The starting design was a 76-residue minibinder that lay against its target, the MepB protein, using its first and third helices. Every structure and outcome here is a computer prediction, and none was measured at the bench.

MepB sequence: MRVNNPLNSELLNVYNKCNFEFSNLVIDSESEEYQACAFKLNSFQIIHRLSKITPTKIGQFVTIWKRNDKGITTPFDVSDNFDMIVITSKSGEDLGQFVFPKSILLEKGIITNNKSSGKRGIRVYPPWDVPTSKQAQKTQNWQIKYFYSIKNDSFDIELVKKLFR

Starting binder: SGYINMSPDAILDAAALIFESYTDPKDIISAFVEIYKKINPGQREEALLILLEAIEVNVPEEKKPELRKRAREATQ

Here is the predicted structure of the unmutated complex.
């Protein structure tokens, strides 16, 4: 029986070929549209989402929230137990993942710290998107440093191993 | 009619679409208020926080005070 696994076989194949130990998959049914789940790769705690294309803007939108003790959505917090947020993006035959360590999410104000609140939703710009605004271009420029592509089951294994460190 | 429940993703998607669709503050707030009035009152604080966050991200500094004021007045 095929279950609704948010990680497709191409992504699992990447992890397998890198000899990563994949474990502890927990699906967040409240955010199925964005394929929300958490899992471990080796010792790393991963929060995962799938971004989506929106009708009028270049790039992709993705929600990245949790519920606090009062049941209200909040951004993730620097003190939360995770190492990386991984965002899968696809468009037609293009596929890849952003592997964002906690440190860059903190630096860019995406997660909450004692000085500022993070964001419940962001835009990501895979290398195949060509944004025209200065703000989007600046965002893409730092994001793609954390991105790897998968084409016909082919990918840069050394890059992937470097990103998941 | 009764209230609707919107998932957090649905509220976030709606806010993103509003800022993709409109630039005039009156249109932005009008579109948001149509959603706000229909949702379960227990979700309204969350929806307002999402709108205020979207204003901070999508709106030039000089226009933010007007939009914040309109958002709070329309949700009182």
């Amino acid at each position: 029986m095929r279950v609704n696994n948010p990680l497709n076989s191409e992504l699992l194949n990447v992890y397998n070929k890198c000899n990563f130990e994949f474990s502890n998959l927990v699906i967040d049914s409240e955010s199925e549209e964005y394929q929300a789940c958490a899992f471990k790769l080796n010792s790393f705690q991963i929060i995962h989402r799938l971004s989506k294309i929106t009708p009028t803007k270049i790039g992709q939108f993705v929600t990245i929230w949790k519920r606090n003790d009062k049941g209200i959505t909040t951004p993730f917090d620097v003190s939360d137990n995770f190492d990386m947020i991984v965002i899968t993006s696809k468009s037609g035959e293009d596929l890849g993942q952003f592997v964002f360590p906690k440190s860059i999410l903190l630096e860019k104000g995406i997660i909450t710290n004692n000085k500022s609140s993070g964001k419940r939703g962001i835009r990501v710009y895979p290398p195949w998107d060509v944004p025209t605004s200065k703000q989007a271009q600046k965002t893409q420029n730092w994001q793609i440093k954390y991105f790897y592509s998968i084409k016909n089951d082919s990918f840069d294994i050394e890059l992937v191993k470097k990103l998941f460190r | 009619s009764g209230y609707i429940n919107m998932s957090p993703d649905a509220i976030l998607d709606a806010a993103a679409l509003i800022f993709e669709s409109y630039t005039d503050p009156k249109d932005i707030i009008s579109a948001f208020v149509e959603i706000y009035k229909k949702i379960n009152p227990g979700q309204r604080e969350e929806a307002l926080l999402i709108l205020l966050e979207a204003i901070e991200v999508n709106v030039p500094e000089e226009k933010k005070p007007e939009l914040r004021k309109r958002a709070r007045e329309a949700t009182q």

Along the binder's helix 1, P8, L12 and A16 covered a patch formed by the target's F61, T63, W65 and T73. Binder D9 hydrogen-bonded to target S31, T63 and W65, while binder D13 and E20 formed salt bridges with target K52 and R123, respectively. From helix 3, E46 hydrogen-bonded to target T73, E53 paired with target R120, and V57 rested on target K119. Each trial edited the best design so far.

In trial 1, S21Y was predicted to strengthen binding. The serine, on helix 1, had no lasting contact, whereas the tyrosine lay against P55 and T56 in a target loop. Aromatic rings stack well on proline, which probably explained the gain. The edit was kept.

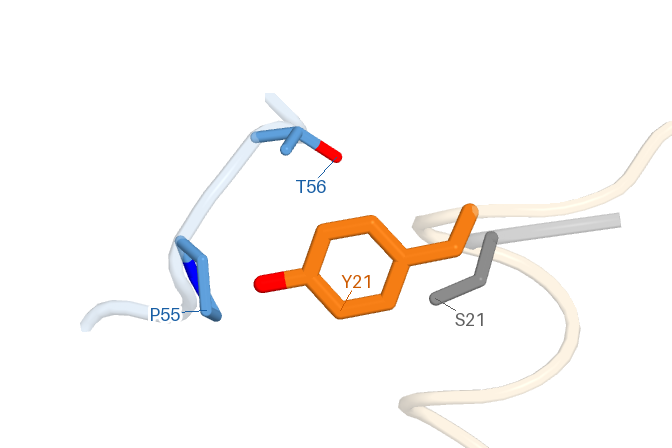
S21Y beside target P55 and T56, with the old side chain gray, the new one orange and target residues blue. In every panel, a dashed line is a polar contact in that particular model; the description keeps to bonds found in a majority of the models.

Trial 2, E53N, scored far below the best design so far. Asparagine hydrogen-bonded to the backbone of target R120 and G121 but, being neutral, gave up the salt bridge to R120. Binder I50 and V57 lost contacts too, so in these surroundings the new bonding seemed a poor trade.

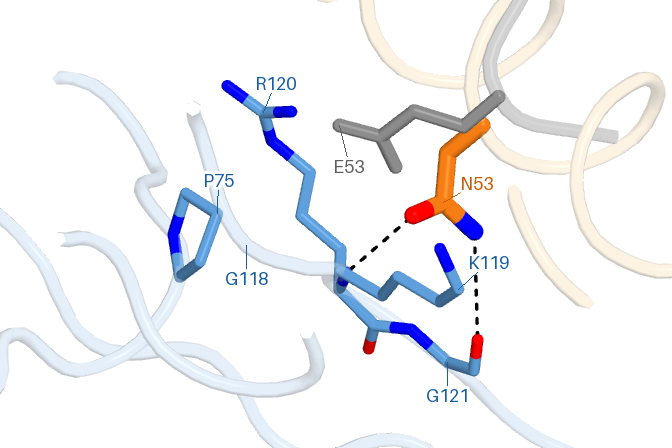
E53N with target K119, R120 and G121.

V59A, in trial 3, left the prediction essentially unchanged and was not kept. This binder loop position had no regular partner as valine and only grazed target Q135 as alanine.

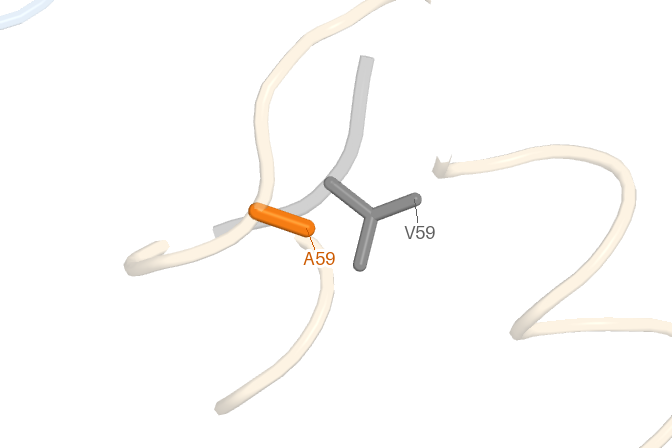
V59A, with no target residue near enough to draw.

The calculation strongly disfavored trial 4, L17E/E53M. Binder L17 had rested on target P55, and E53 had paired with target R120, but the variant could not be placed reliably. Either adding charge at a nonpolar contact or removing it from a salt bridge could have been responsible.

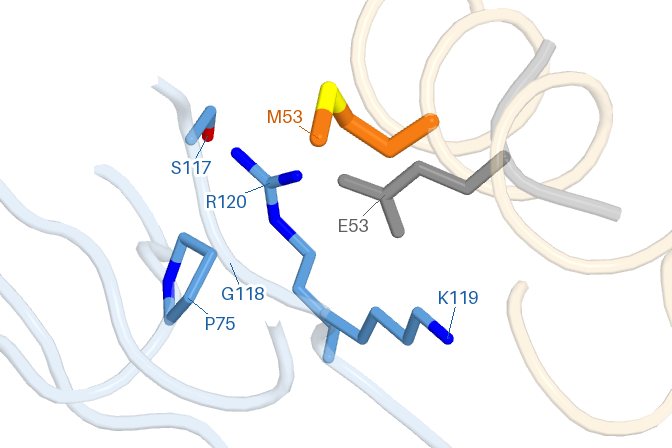
E53M near target G118, K119 and R120.

Trial 5, D9Y/Y21R, was predicted to weaken binding greatly, and no dependable binding position emerged. A bulky ring replaced the aspartate that had bonded to target S31, T63 and W65, while a flexible, charged chain replaced the ring on target P55. Their effects could not be separated.

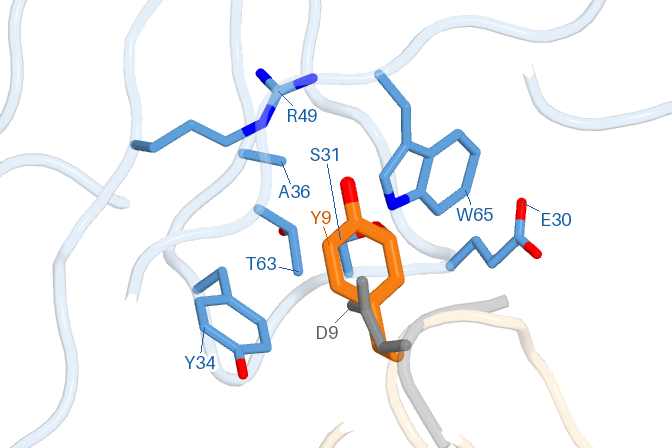
D9Y among target S31, Y34, T63 and W65.

Y3K/A16N/A31K/V57L scored about level with the best design so far in trial 6 and was set aside. Neither new lysine engaged the target. Binder N16 only brushed target F61, where alanine had sat snugly, while L57 traded valine's contacts with target K119 and Q135 for F61 and G121. Gains and losses may have cancelled.

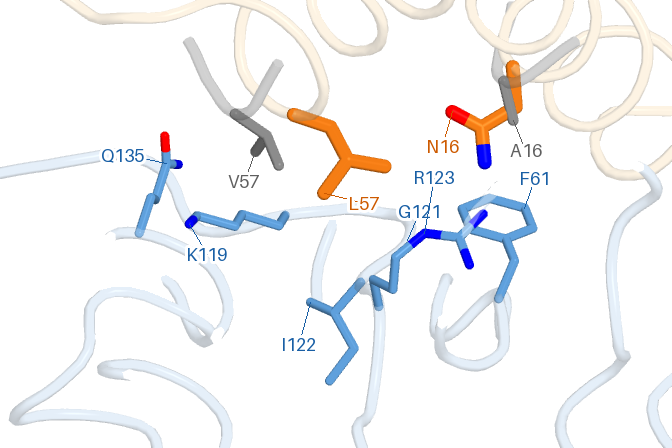
V57L and A16N around target F61, K119 and G121.

In trial 7, E20Q/V57L was heavily disfavored by the calculation, leaving the binder's placement uncertain. Binder E20 had hydrogen-bonded to target T54, T56 and K57 and paired with R123. Since L57 had been tolerated in trial 6, glutamine's lack of charge was the likelier cause.

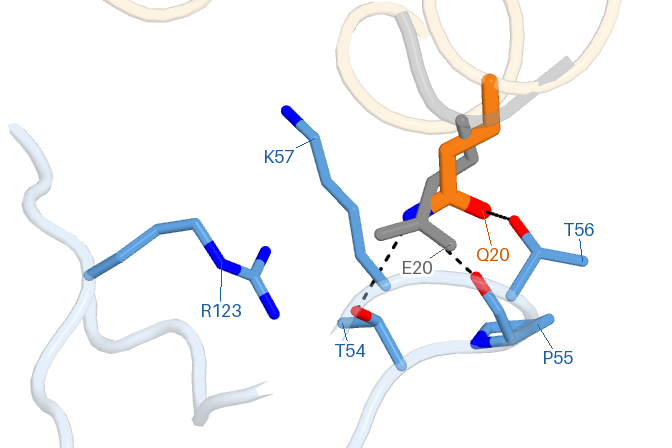
E20Q beside target T54, T56, K57 and R123.

Trial 8, E46T/N58E, scored above the best design so far, and both edits were carried forward. On helix 3, N58 had hardly reached target K57, but glutamate formed salt bridges with both K57 and R123. Binder T46 lost the hydrogen bond to target T73 and made only glancing contacts. The new charge pairs were the more plausible benefit, though neither edit was tested alone.

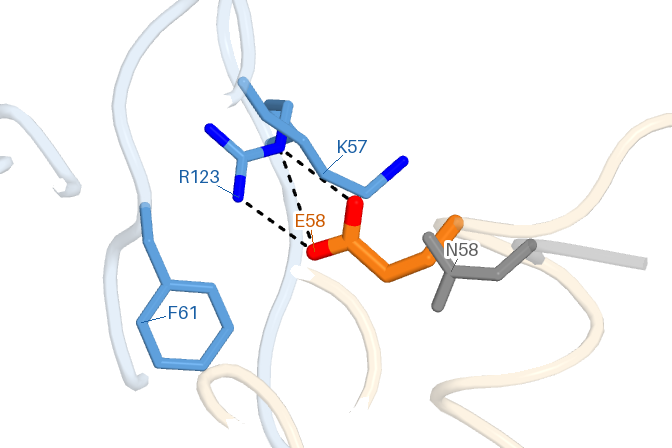
N58E with target K57, F61 and R123.

For trial 9, D9E/E20M/E53Y/V57I, the prediction was much weaker binding. The edits removed the acids paired with target R123 and R120 and lengthened the closely bonded binder D9. No credible complex was modelled, and no single edit could be blamed.

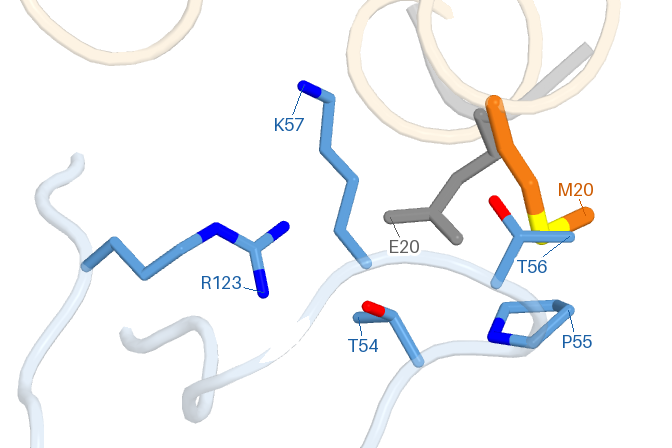
E20M, laid onto the earlier design's pose, near target T54, T56, K57 and R123.

Trial 10, I50A, scored below the best design so far. Isoleucine on helix 3 had leaned against target R120, which alanine scarcely reached. Binder L12 and V57 also lost touch with target F61 and I122, respectively, suggesting looser packing nearby.

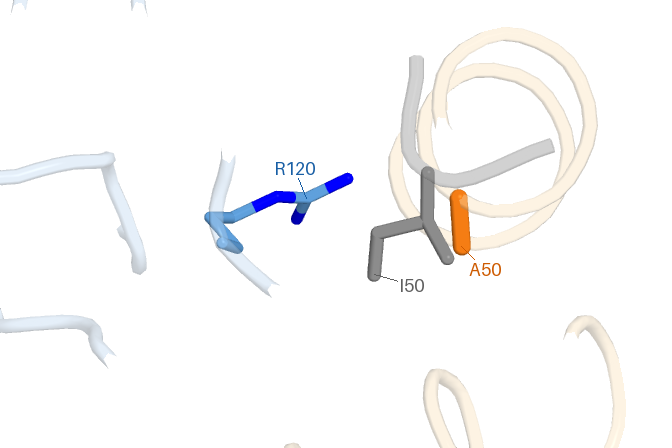
I50A next to target R120.

The calculation sharply disfavored T46E/E53N in trial 11. Binder E46 regained its hydrogen bond to target T73 and paired with target R67, while N53 bonded to the backbone of target G118 and R120. These contacts apparently did not make up for the lost salt bridge to R120.

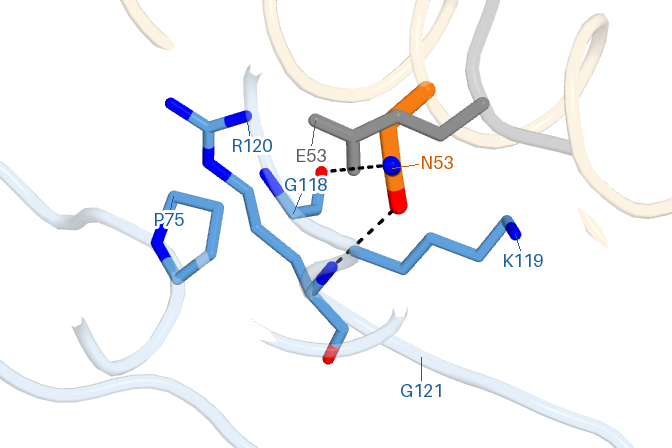
E53N alongside target G118, K119 and R120.

In trial 12, L12G/D13T was expected to weaken binding substantially. Binder L12 had nestled among target F61, T63, W65 and R120, and glycine left only a trace of contact with F61. Threonine kept the hydrogen bond to target Y34 but lost the salt bridge to K52. Glycine may also have made helix 1 less stable.

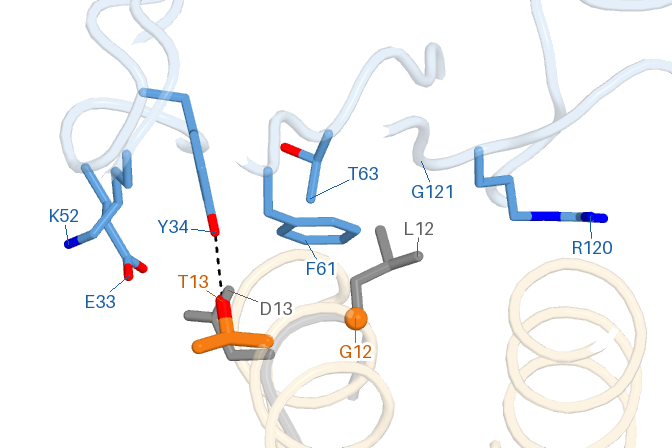
D13T and L12G facing target Y34, K52, F61 and T63.

Trial 13 repeated E53N alone, now with binder T46 and E58 present, and scored far below the best design so far. Asparagine again bonded to the backbone of target R120 and G121 at the expense of the salt bridge, and binder L12 slipped off target W65.

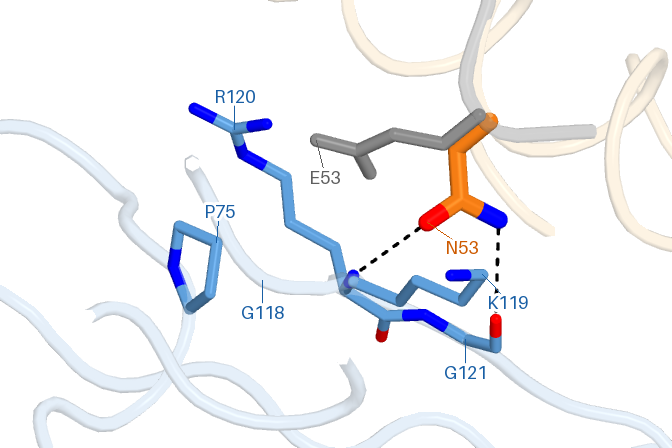
E53N against the target stretch from G118 to G121.

A16L, in trial 14, was strongly disfavored by the calculation. Alanine had sat directly on target F61, and with leucine the binder found no well-defined position. There was probably too little room between helix 1 and the ring.

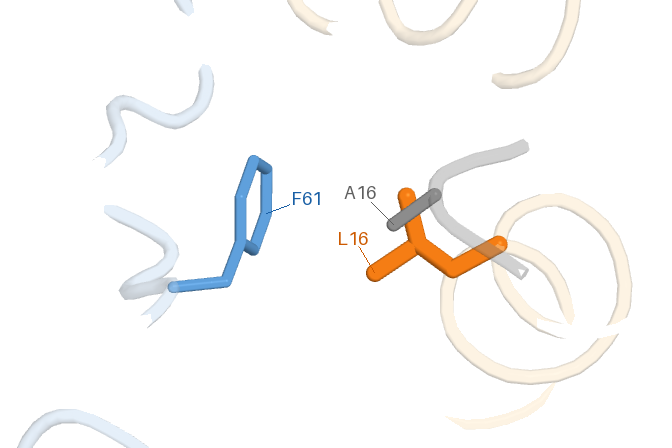
A16L beside target F61.

Trial 15, E53K/E58D, brought a large predicted loss of binding and no trustworthy arrangement of the two proteins. Lysine would have faced the like charge of target R120, and the shorter aspartate may have struggled to reach target K57 and R123.

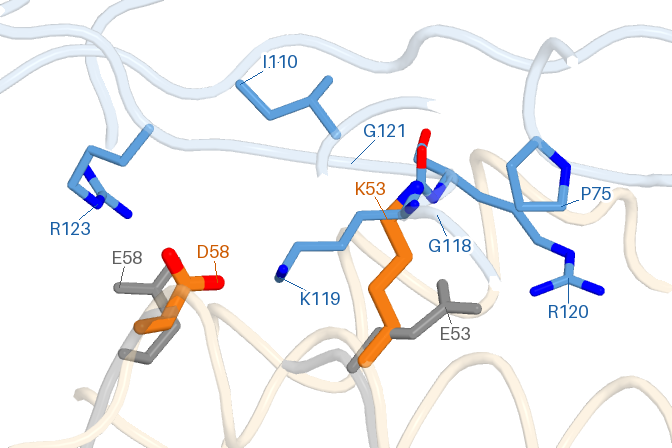
E53K and E58D, laid onto the earlier design's pose, near target K119, R120 and R123.

In trial 16, E58M/P60E scored far below the best design so far. Methionine still lay against target K57 but could not form the salt bridges to K57 and R123. In the binder's adjoining loop, E60 lost proline's faint contact with target Q135. The result fitted a role for charge at position 58, although losing the proline could also have mattered.

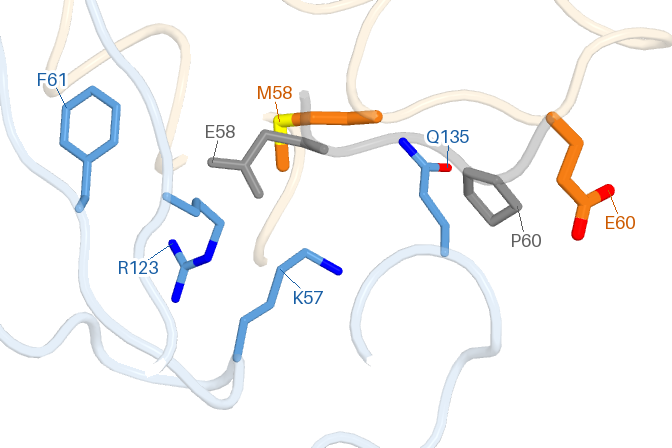
E58M and P60E with target K57, R123 and Q135.

Trial 17, T46E/I50A/E53N/V57I, was favored by the calculation and became the best design so far. Binder I57 kept valine's contacts with target K119 and I122 and added F61. N53 bonded to the backbone of target R120 and G121, E46 bonded to target T73, and A50 left the interface.

Only I50A and V57I distinguished this design from trial 11, and I50A alone had been disfavored. Isoleucine's extra carbon may therefore have seated helix 3 in a way that suited N53, perhaps helped by the smaller A50. The contacts did not fully explain the reversal.

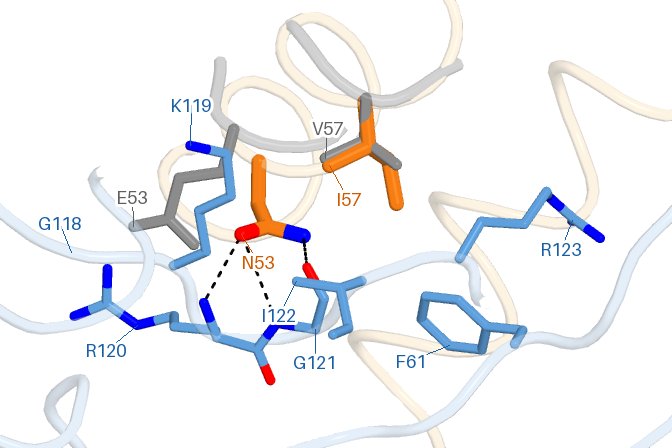
V57I and E53N among target F61, K119, R120, G121 and I122.

Trial 18, A16P/E20D/I57V/V59A, was predicted to weaken binding severely and gave no convincing complex. Proline tends to break helices, aspartate shortened the reach toward target R123, and valine removed the side chain that had just gained target F61. Any of these could have contributed.

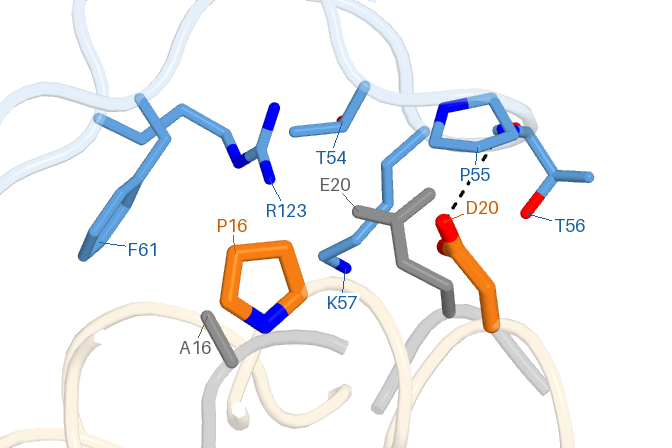
E20D and A16P near target T54, T56, F61 and R123.

The best design overall came from trial 17. It carried S21Y/I50A/E53N/V57I/N58E and scored far above the start.

Final binder: SGYINMSPDAILDAAALIFEYYTDPKDIISAFVEIYKKINPGQREEALLALLNAIEIEVPEEKKPELRKRAREATQ

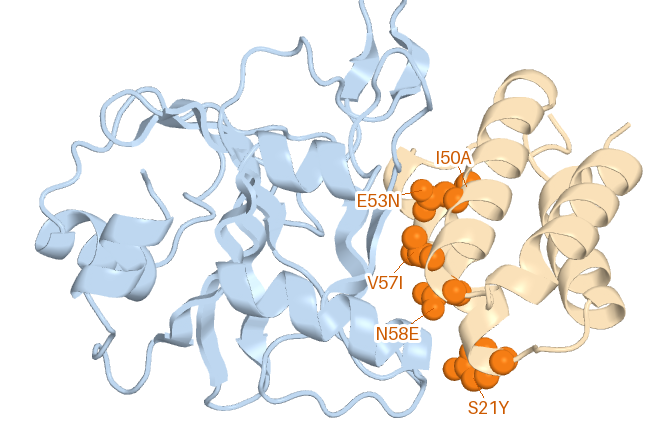
The final complex, with the target pale blue, the binder pale orange and side chains that differ from the start as orange spheres.

Against MepB, the predictions favored two glutamates, at binder positions 20 and 58, facing the target's basic K57 and R123. They also favored close nonpolar packing: a tyrosine at binder 21 on target P55, a small residue at 16 against target F61, and a leucine at 12 beside target T63 and W65. Binder D9 and D13 supplied polar contacts in every favored design, though neither was edited alone.

On helix 3, the preferences depended on one another. Glutamate at binder 53, paired with target R120, was the safer choice, and asparagine was favored only alongside E46, A50 and I57. The predictions argued against leucine at binder 16 and against trimming I50 by itself. They also disfavored every combination that put glycine or proline into helix 1, neutralized or shortened the glutamates at 20 and 58, or aimed a positive charge at target R120.